A tyrosine sat in a loop just beyond an exposed β-strand, the one aromatic side chain in a site otherwise made of small, aliphatic and polar residues. The target was a CinA C-terminal domain-containing protein from Micrococcales, and the binder was a 63-residue minibinder. All structures and outcomes here came from a prediction model, not from measurement, and real binding may differ.

Target sequence: MTTTAQPSAFLLALVRGLRERGLTLACAESLTAGRVAAAVADIPGASTVLQGGVVAYQNRVKHEVLGVDAQVLDTRGAVDPETARQMAAGARRLVGADIGVSTTGVAGPEPHQGKAVGTVWVGLAVGEELADQAAVVVGEGGEPQADGTVTAARLLQLDGDREAIRAQSTQAALAMVAELLGR

Starting binder: MSDYAIFYIEDGEARVRPVRPLSADELADLFEKHGFAVIVPRDDPELFERAREAVRRLVERRR

Co-folded model of the target and the binder:
């Protein structure tokens, strides 16, 4: 009895883990175009977990809605670890979630501002109460924000066409949230 | 069952519509057409108002 639900076994465990801990999730998505939020929303019981989020391609939306620092966008660009961290923090703040996760990167077919196709940053943001867990996920450089939020970013170097890069980014973002829960 | 509202801008004006369920295809379509979306639970007035205000500011700042 093989099913097409292999991704849903992972997602079932993730949603269950968040629900059991009373934790909520917000998504800030660029290249993934809402796939992270939708993947979570497909799981029974997800409405107690998914608070919502923002899908934003434009730097103006990243700045105005998600609060990404305009100087970061102007000097470092949209595909950058600091942009990813601030996107995650912005979504978390906007919908009042415990965890923010973000995706920003180059799905192709063209490079963007010197970044190769397949370059993707995944961001994560949590409050001080989850700081220890976030430090484990980060590996390098968790960054406290002025409001007590702790943020992290992870670089992906992905292969494939636009859709493959979007799918891998979606999976990697959700995997990063799962790592926060301790596995 | 998930009940969400999606806020977006169409033709320079803020729009909102409910969705049930939240669909990746629908979000991608709105995103491709309008360049962003804000998603909040439909039955949470505080979050609904936050989303509305965020989108209103985007509309105002276009001028």
């Amino acid at each position: 009895m093989t099913t097409t639900a292999q991704p849903s076994a992972f997602l079932l465990a993730l949603v269950r883990g968040l629900r059991e801990r009373g934790l909520t999730l917000a998504c800030a998505e660029s290249l993934t175009a809402g796939r992270v939020a939708a993947a979570v929303a497909d799981i029974p019981g997800a409405s107690t977990v998914l608070q919502g989020g923002v899908v934003a391609y434009q730097n103006r939306v990243k700045h105005e809605v998600l609060g990404v620092d305009a100087q970061v966008l102007d000097t470092r660009g949209a595909v950058d670890p600091e942009t990813a961290r601030q996107m995650a923090a912005g979504a978390r703040r906007l919908v009042g979630a415990d965890i923010g996760v973000s995706t920003t990167g180059v799905a192709g077919p063209e490079p963007h501002q010197g970044k190769a196709v397949g370059t993707v940053w995944v961001g994560l943001a949590v409050g001080e109460e989850l700081a220890d867990q976030a430090a484990v996920v980060v590996g390098e450089g968790g960054e406290p924000q002025a409001d007590g939020t702790v943020t992290a970013a992870r670089l992906l170097q992905l292969d494939g066409d636009r859709e493959a890069i979007r799918a891998q980014s979606t999976q990697a973002a959700l995997a990063m949230v799962a790592e926060l829960l301790g596995r | 069952m998930s009940d969400y509202a999606i806020f977006y801008i169409e033709d320079g004006e803020a729009r909102v519509r409910p969705v049930r369920p939240l669909s990746a295809d629908e979000l991608a379509d709105l995103f491709e057409k309008h360049g962003f979306a804000v998603i909040v639970p439909r039955d949470d007035p505080e979050l609904f108002e936050r989303a509305r205000e965020a989108v209103r500011r985007l509309v105002e700042r276009r001028r």

That tyrosine was the target's Y57. The binder's third strand ran along the target's strand, with backbone hydrogen bonds from binder I39, A37 and the adjoining G35 to target G53, V55 and Y57, respectively. The binder's first helix lay toward target A33 and G34, and its second reached target E64, V65, L94 and V95. Each variant was built on the best design so far, called the working design, and compared with it. All changes were in the binder.

The predicted affinity conferred by F31V far exceeded that of the starting design. In the binder's first helix, the phenylalanine had spread across target A33, V55, A56 and Y57, whereas valine touched only V55 and Y57. Fewer contacts thus went with a better result. The ring may have been too bulky for a spot so close to the paired strands, where a compact side chain could let the backbones settle together. This variant became the working design.

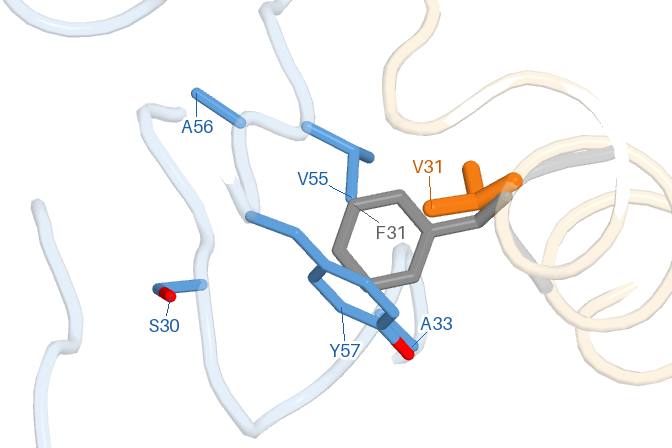
F31V beside target A33, V55, A56 and Y57, with the old side chain gray, the new one orange and target residues blue. The close-ups each come from a single predicted structure, whose polar contacts are dashed; some don't hold up in repeat predictions, and the text doesn't count them.

The predicted consequence of L27K was greatly weakened binding. Leucine, one turn earlier in the same helix, had rested on target G34. Lysine found no lasting contact, and binder L22 also came away from target A37 and A41. Glycine leaves a bare stretch of backbone that a nonpolar side chain can cover, and a charged one was probably a poor substitute. L27 stayed.

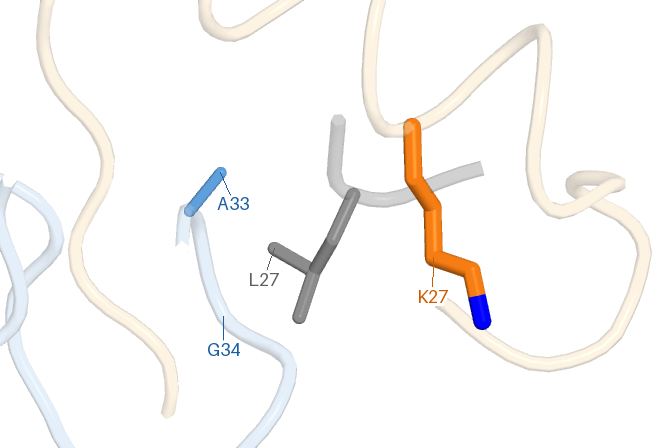
L27K near target A33 and G34.

As a result of A28E/A54V, predicted affinity toward the target was gained. In the first helix, A28 had only grazed target A33; glutamate lay against it and formed salt bridges with target R35 and R166, though it also approached the like-charged E163. In the second helix, valine turned a marginal contact with target V65 into proper nonpolar packing. Binder S2 gained a hydrogen bond to the backbone of target S47 as well. Either change could have supplied the benefit, and both entered the working design.

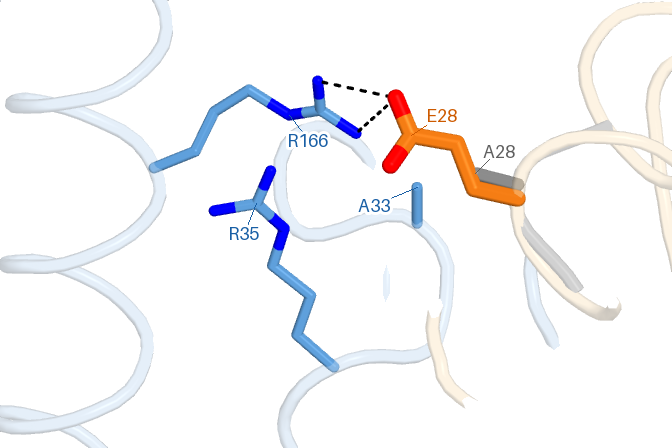
A28E with target A33, R35 and R166.

The affinity expected from S23Y/P41R about equaled that of the working design. Tyrosine at loop position 23 hardly reached target A38, just like the serine before it. In the third strand, proline had simply leaned on target Q51, while arginine added hydrogen bonds to Q51 and to the backbone of target S47. Binder S2 lost its hold on S47, so one contact may have replaced another. Neither change was kept.

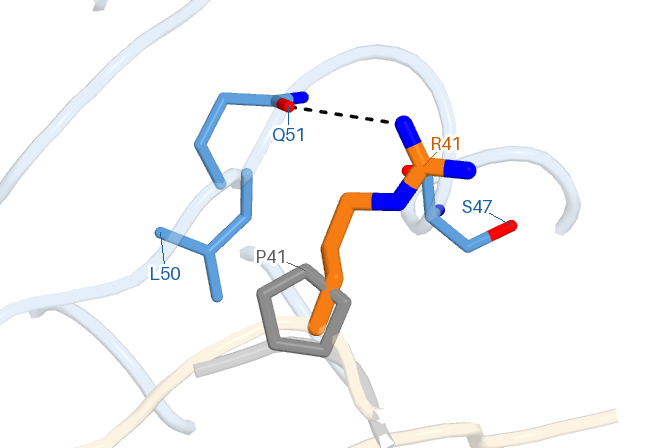
P41R with target S47, L50 and Q51.

P41R alone had the same modelled consequence: preserved binding. Arginine made the same bonds to target Q51 and S47, and binder S2 again let go. S23Y had therefore apparently not been masking a benefit. Hydrogen bonds at an exposed edge compete with water and often yield little net gain. The working design retained proline.

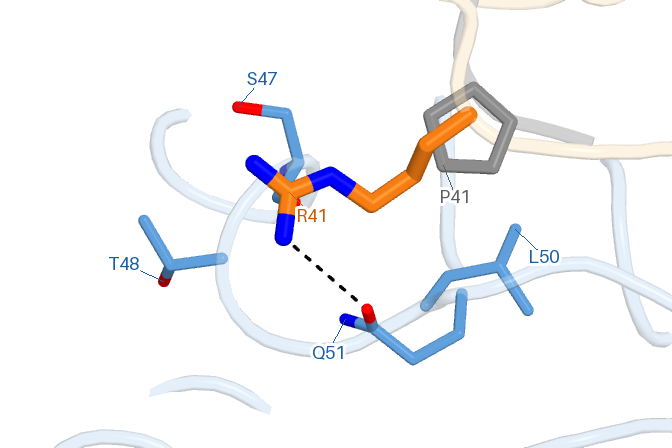
P41R among target S47, T48, L50 and Q51.

With E28Y/L47T, computed affinity was neither appreciably gained nor lost. Tyrosine lay against target R35, giving up glutamate's salt bridges but also its unfavorable approach to target E163. In the second helix, threonine touched target V95 as leucine had. The salt bridges from position 28 thus appeared replaceable, although the paired changes could have offset each other. The variant was set aside.

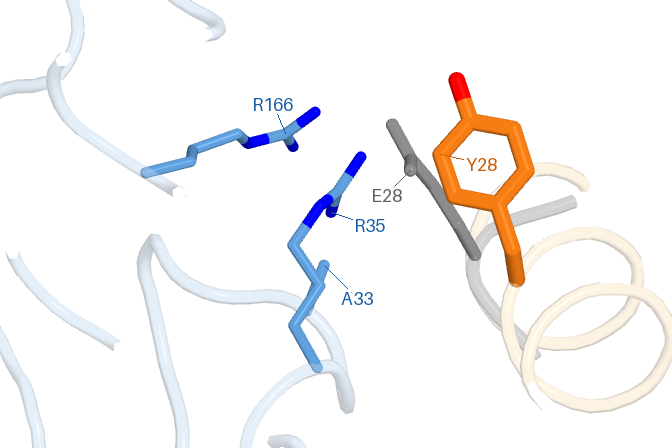
E28Y near target A33, R35 and R166.

The modelled affinity conferred by L47Y roughly matched that of the working design. The larger ring reached target L94 in addition to V95, while the binder's S2 and L22 lost contacts elsewhere. Leucine, threonine and tyrosine had all been accommodated here, which suggested a patch with room to spare and little reward for filling it. Leucine remained.

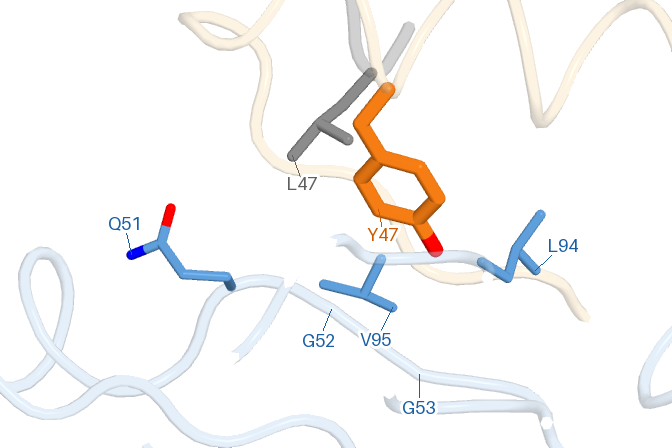
L47Y beside target Q51, G52, G53, L94 and V95.

The expected consequence of R61K was essentially unchanged binding. Near the end of the binder's second helix, lysine reproduced both the packing and the salt bridge that arginine had made with target E64. Both side chains offer a positive charge on a flexible stem, which seemed to serve equally well. The change was not adopted.

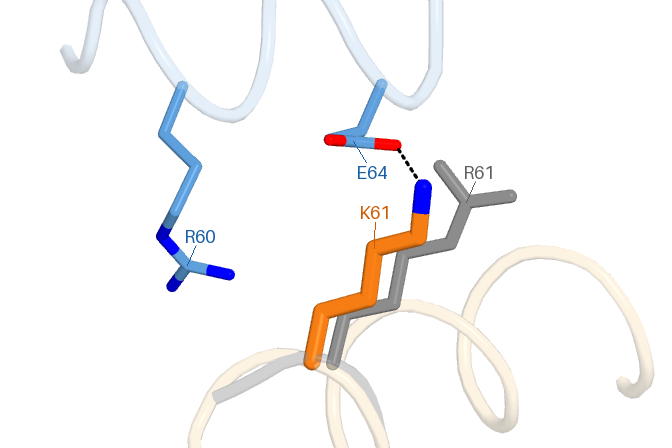
R61K with target R60 and E64.

As a result of F36N, predicted affinity was lost. Asparagine, at the start of the binder's third strand, still touched target V61, but it put a polar amide where a nonpolar ring had been. Binder E28 also slipped off target A33. An amide is costly to shield from water against a valine, a likely reason for the decline. The working design kept F36.

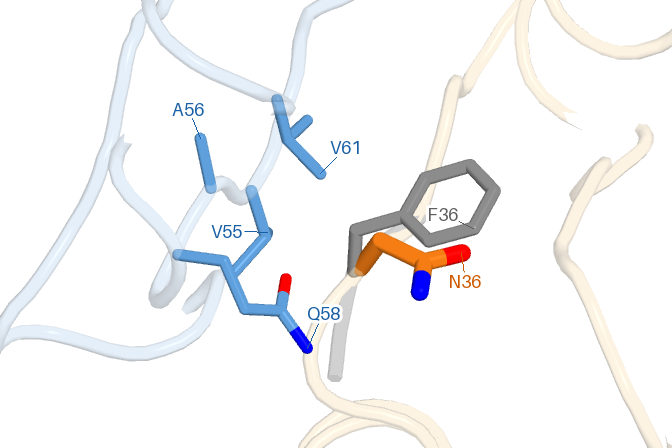
F36N near target V55, A56, Q58 and V61.

The affinity computed for V31A/F36V was about level with that of the working design. Alanine still met target V55 and Y57, and valine still met target V61. The binder's third strand also picked up side-chain contacts along the target's strand. Set beside the asparagine result, this suggested that position 36 needed nonpolar character more than an aromatic ring, and that position 31 could be very small. Neither change was carried forward.

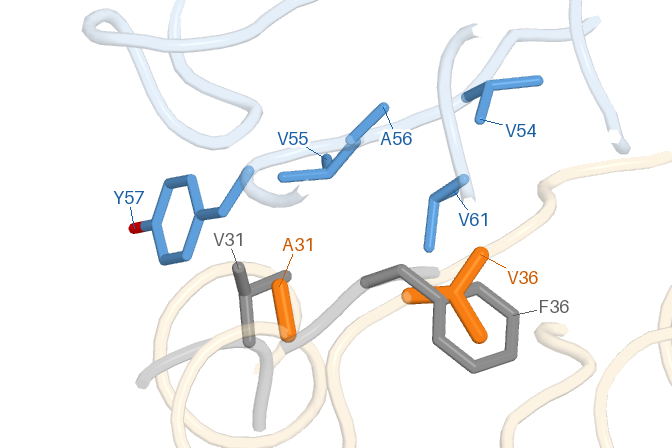
V31A/F36V along target V54, V55, A56, Y57 and V61.

The modelled consequence of E32R/V40L was weakened binding. In the first helix, E32 had packed against target Y57, hydrogen-bonded to it and formed a salt bridge with target R162. Arginine maintained none of this, plausibly because it brought a positive charge toward another. Strand position 40 barely reached the target as either valine or leucine. The charge reversal was the likelier cause, though it was not tested alone, and both changes were dropped.

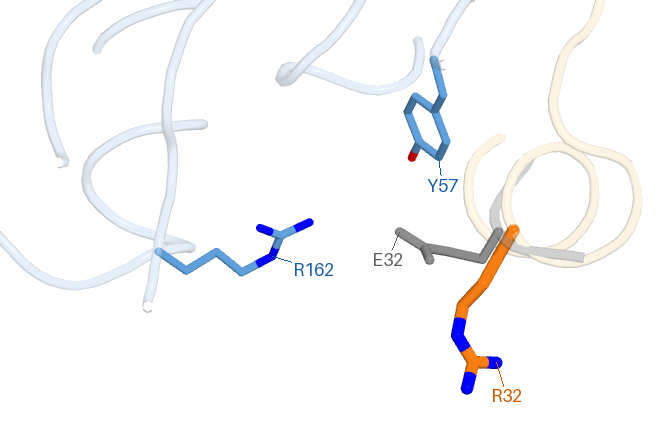
E32R with target Y57 and R162.

L58E brought no clear gain or loss in expected affinity. Leucine in the second helix had lain against target E64. Glutamate kept that contact and formed a salt bridge with target R60, but it also placed its charge near that of E64. Attraction and repulsion may have roughly cancelled, and L58 was retained.

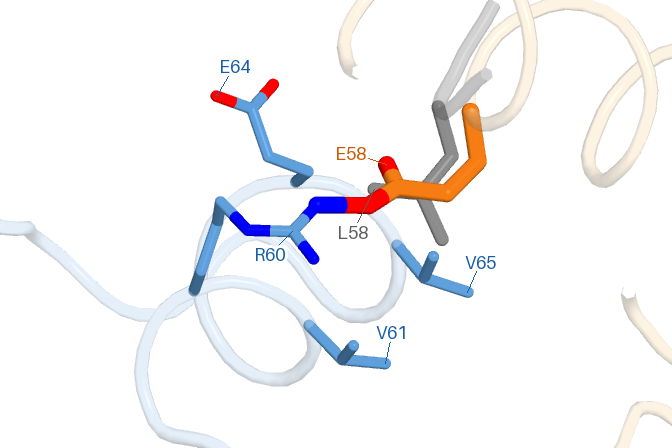
L58E among target R60, V61, E64 and V65.

The predicted affinity conferred by S2R/V31R trailed that of the working design. Near the binder's N-terminus, arginine preserved serine's contacts with target S47. At position 31, arginine still touched target V55 and Y57, but its charge came close to target R162 and R166, and binder E28 left target A33. Bulk and repulsion at position 31 offered the readiest explanation, without excluding a part for S2R. The variant was discarded.

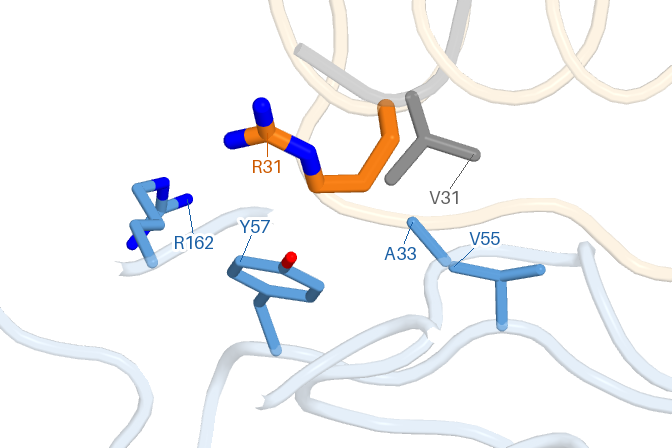
V31R with target A33, V55, Y57 and R162.

The computed consequence of A37R was severely weakened binding. The binder's A37 had sat in the middle of the strand pairing, its backbone hydrogen-bonded to target V55. With arginine there, the binder could not be placed on the target with confidence, so no new contacts could be read. A long, charged side chain may have had no room where the strands met. Alanine stayed.

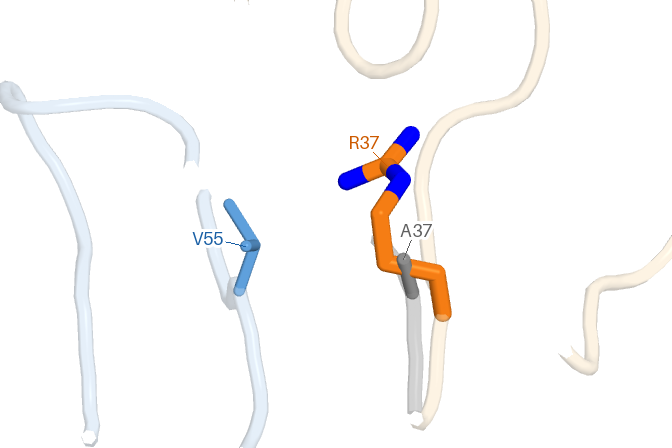
A37R near target V55, with the variant laid onto the earlier design's pose.

As a result of Y4I/I39M, modelled affinity fell. In the binder's first strand, Y4 had packed on target A41 and L50 and hydrogen-bonded to the backbone of L50. Isoleucine, shorter and without a hydroxyl, held no stable contact. Methionine at position 39 kept the backbone bond to target G53 and extended to target A37 and V54. Losing the tyrosine probably mattered, but the added methionine contacts were not necessarily helpful either. Both changes were left behind.

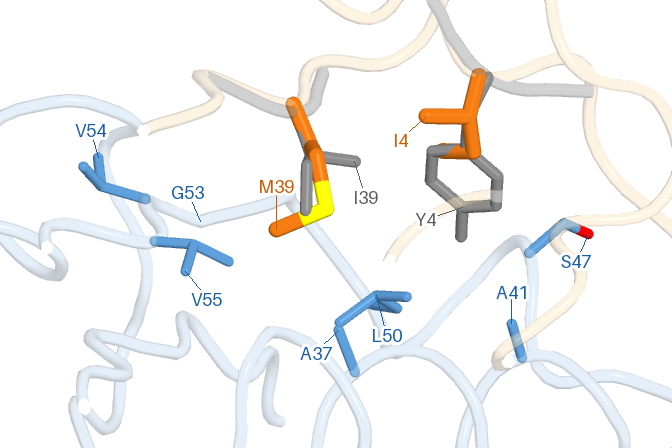
Y4I/I39M with target A37, A41, L50, G53 and V54.

The affinity expected from Y4R/L22V fell far below that of the working design. Arginine kept the contacts with target L50, including the hydrogen bond, but lost target A41. In the binder's loop, L22 had covered target A37, A38 and A41, while the shorter valine only brushed A38. Together the changes uncovered an alanine-rich helix face, which probably needed long nonpolar side chains to reach it. Their separate shares were unknown, and neither was kept.

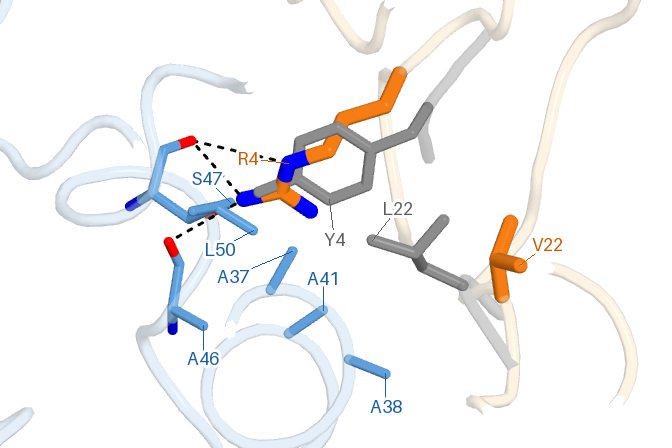
Y4R/L22V beside target A37, A38, A41 and L50.

The predicted consequence of V31F/I39V was much weaker binding. The restored phenylalanine again spanned target A33, V55, A56 and Y57. Valine at position 39 retained the backbone bond to target G53 but no longer packed against it. The loss agreed with the earlier result for position 31 alone, although the shorter strand residue may have added to it. The working design stood.

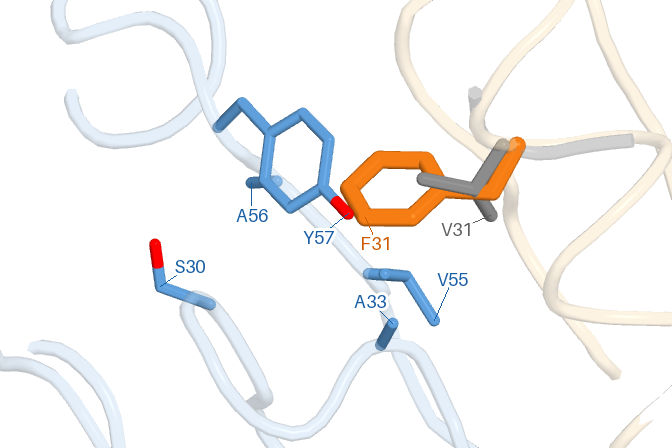
V31F with target S30, A33, V55, A56 and Y57.

The best design overall carried A28E/F31V/A54V. Its modelled interface was confident, and it was predicted to bind far better than the starting design.

Final binder: MSDYAIFYIEDGEARVRPVRPLSADELEDLVEKHGFAVIVPRDDPELFERAREVVRRLVERRR

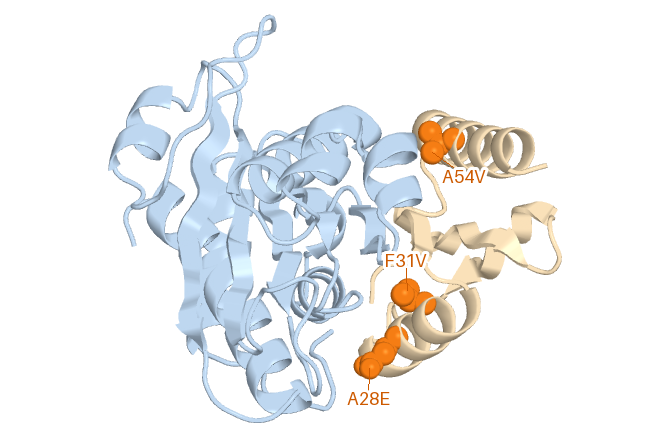
The final complex, with the target pale blue, the binder pale orange and the side chains that differ from the start shown as orange spheres.

The predictions favored a binder whose backbone paired with target G53, V55 and Y57, with compact side chains close by: alanine at binder position 37, and valine or perhaps alanine at 31. Around this core they favored nonpolar cover, with L27 over target G34 and a hydrophobic residue at 36 against target V61. Paired changes also supported keeping binder L22 and Y4 over the target's alanine-rich helix, I39 over target G53, and an acidic residue at 32 facing target Y57 and R162. Binder E28 and V54 helped as a pair, though the salt bridges of E28 seemed replaceable.

Binder positions 23, 41, 47, 58 and 61 tolerated the alternatives tried, and extra contacts there brought no predicted benefit. The predictions argued against bulk at 31 or 37, lysine at 27, a polar amide at 36, shorter side chains at 4 and 22, and positive charge directed toward the target's R162 and R166.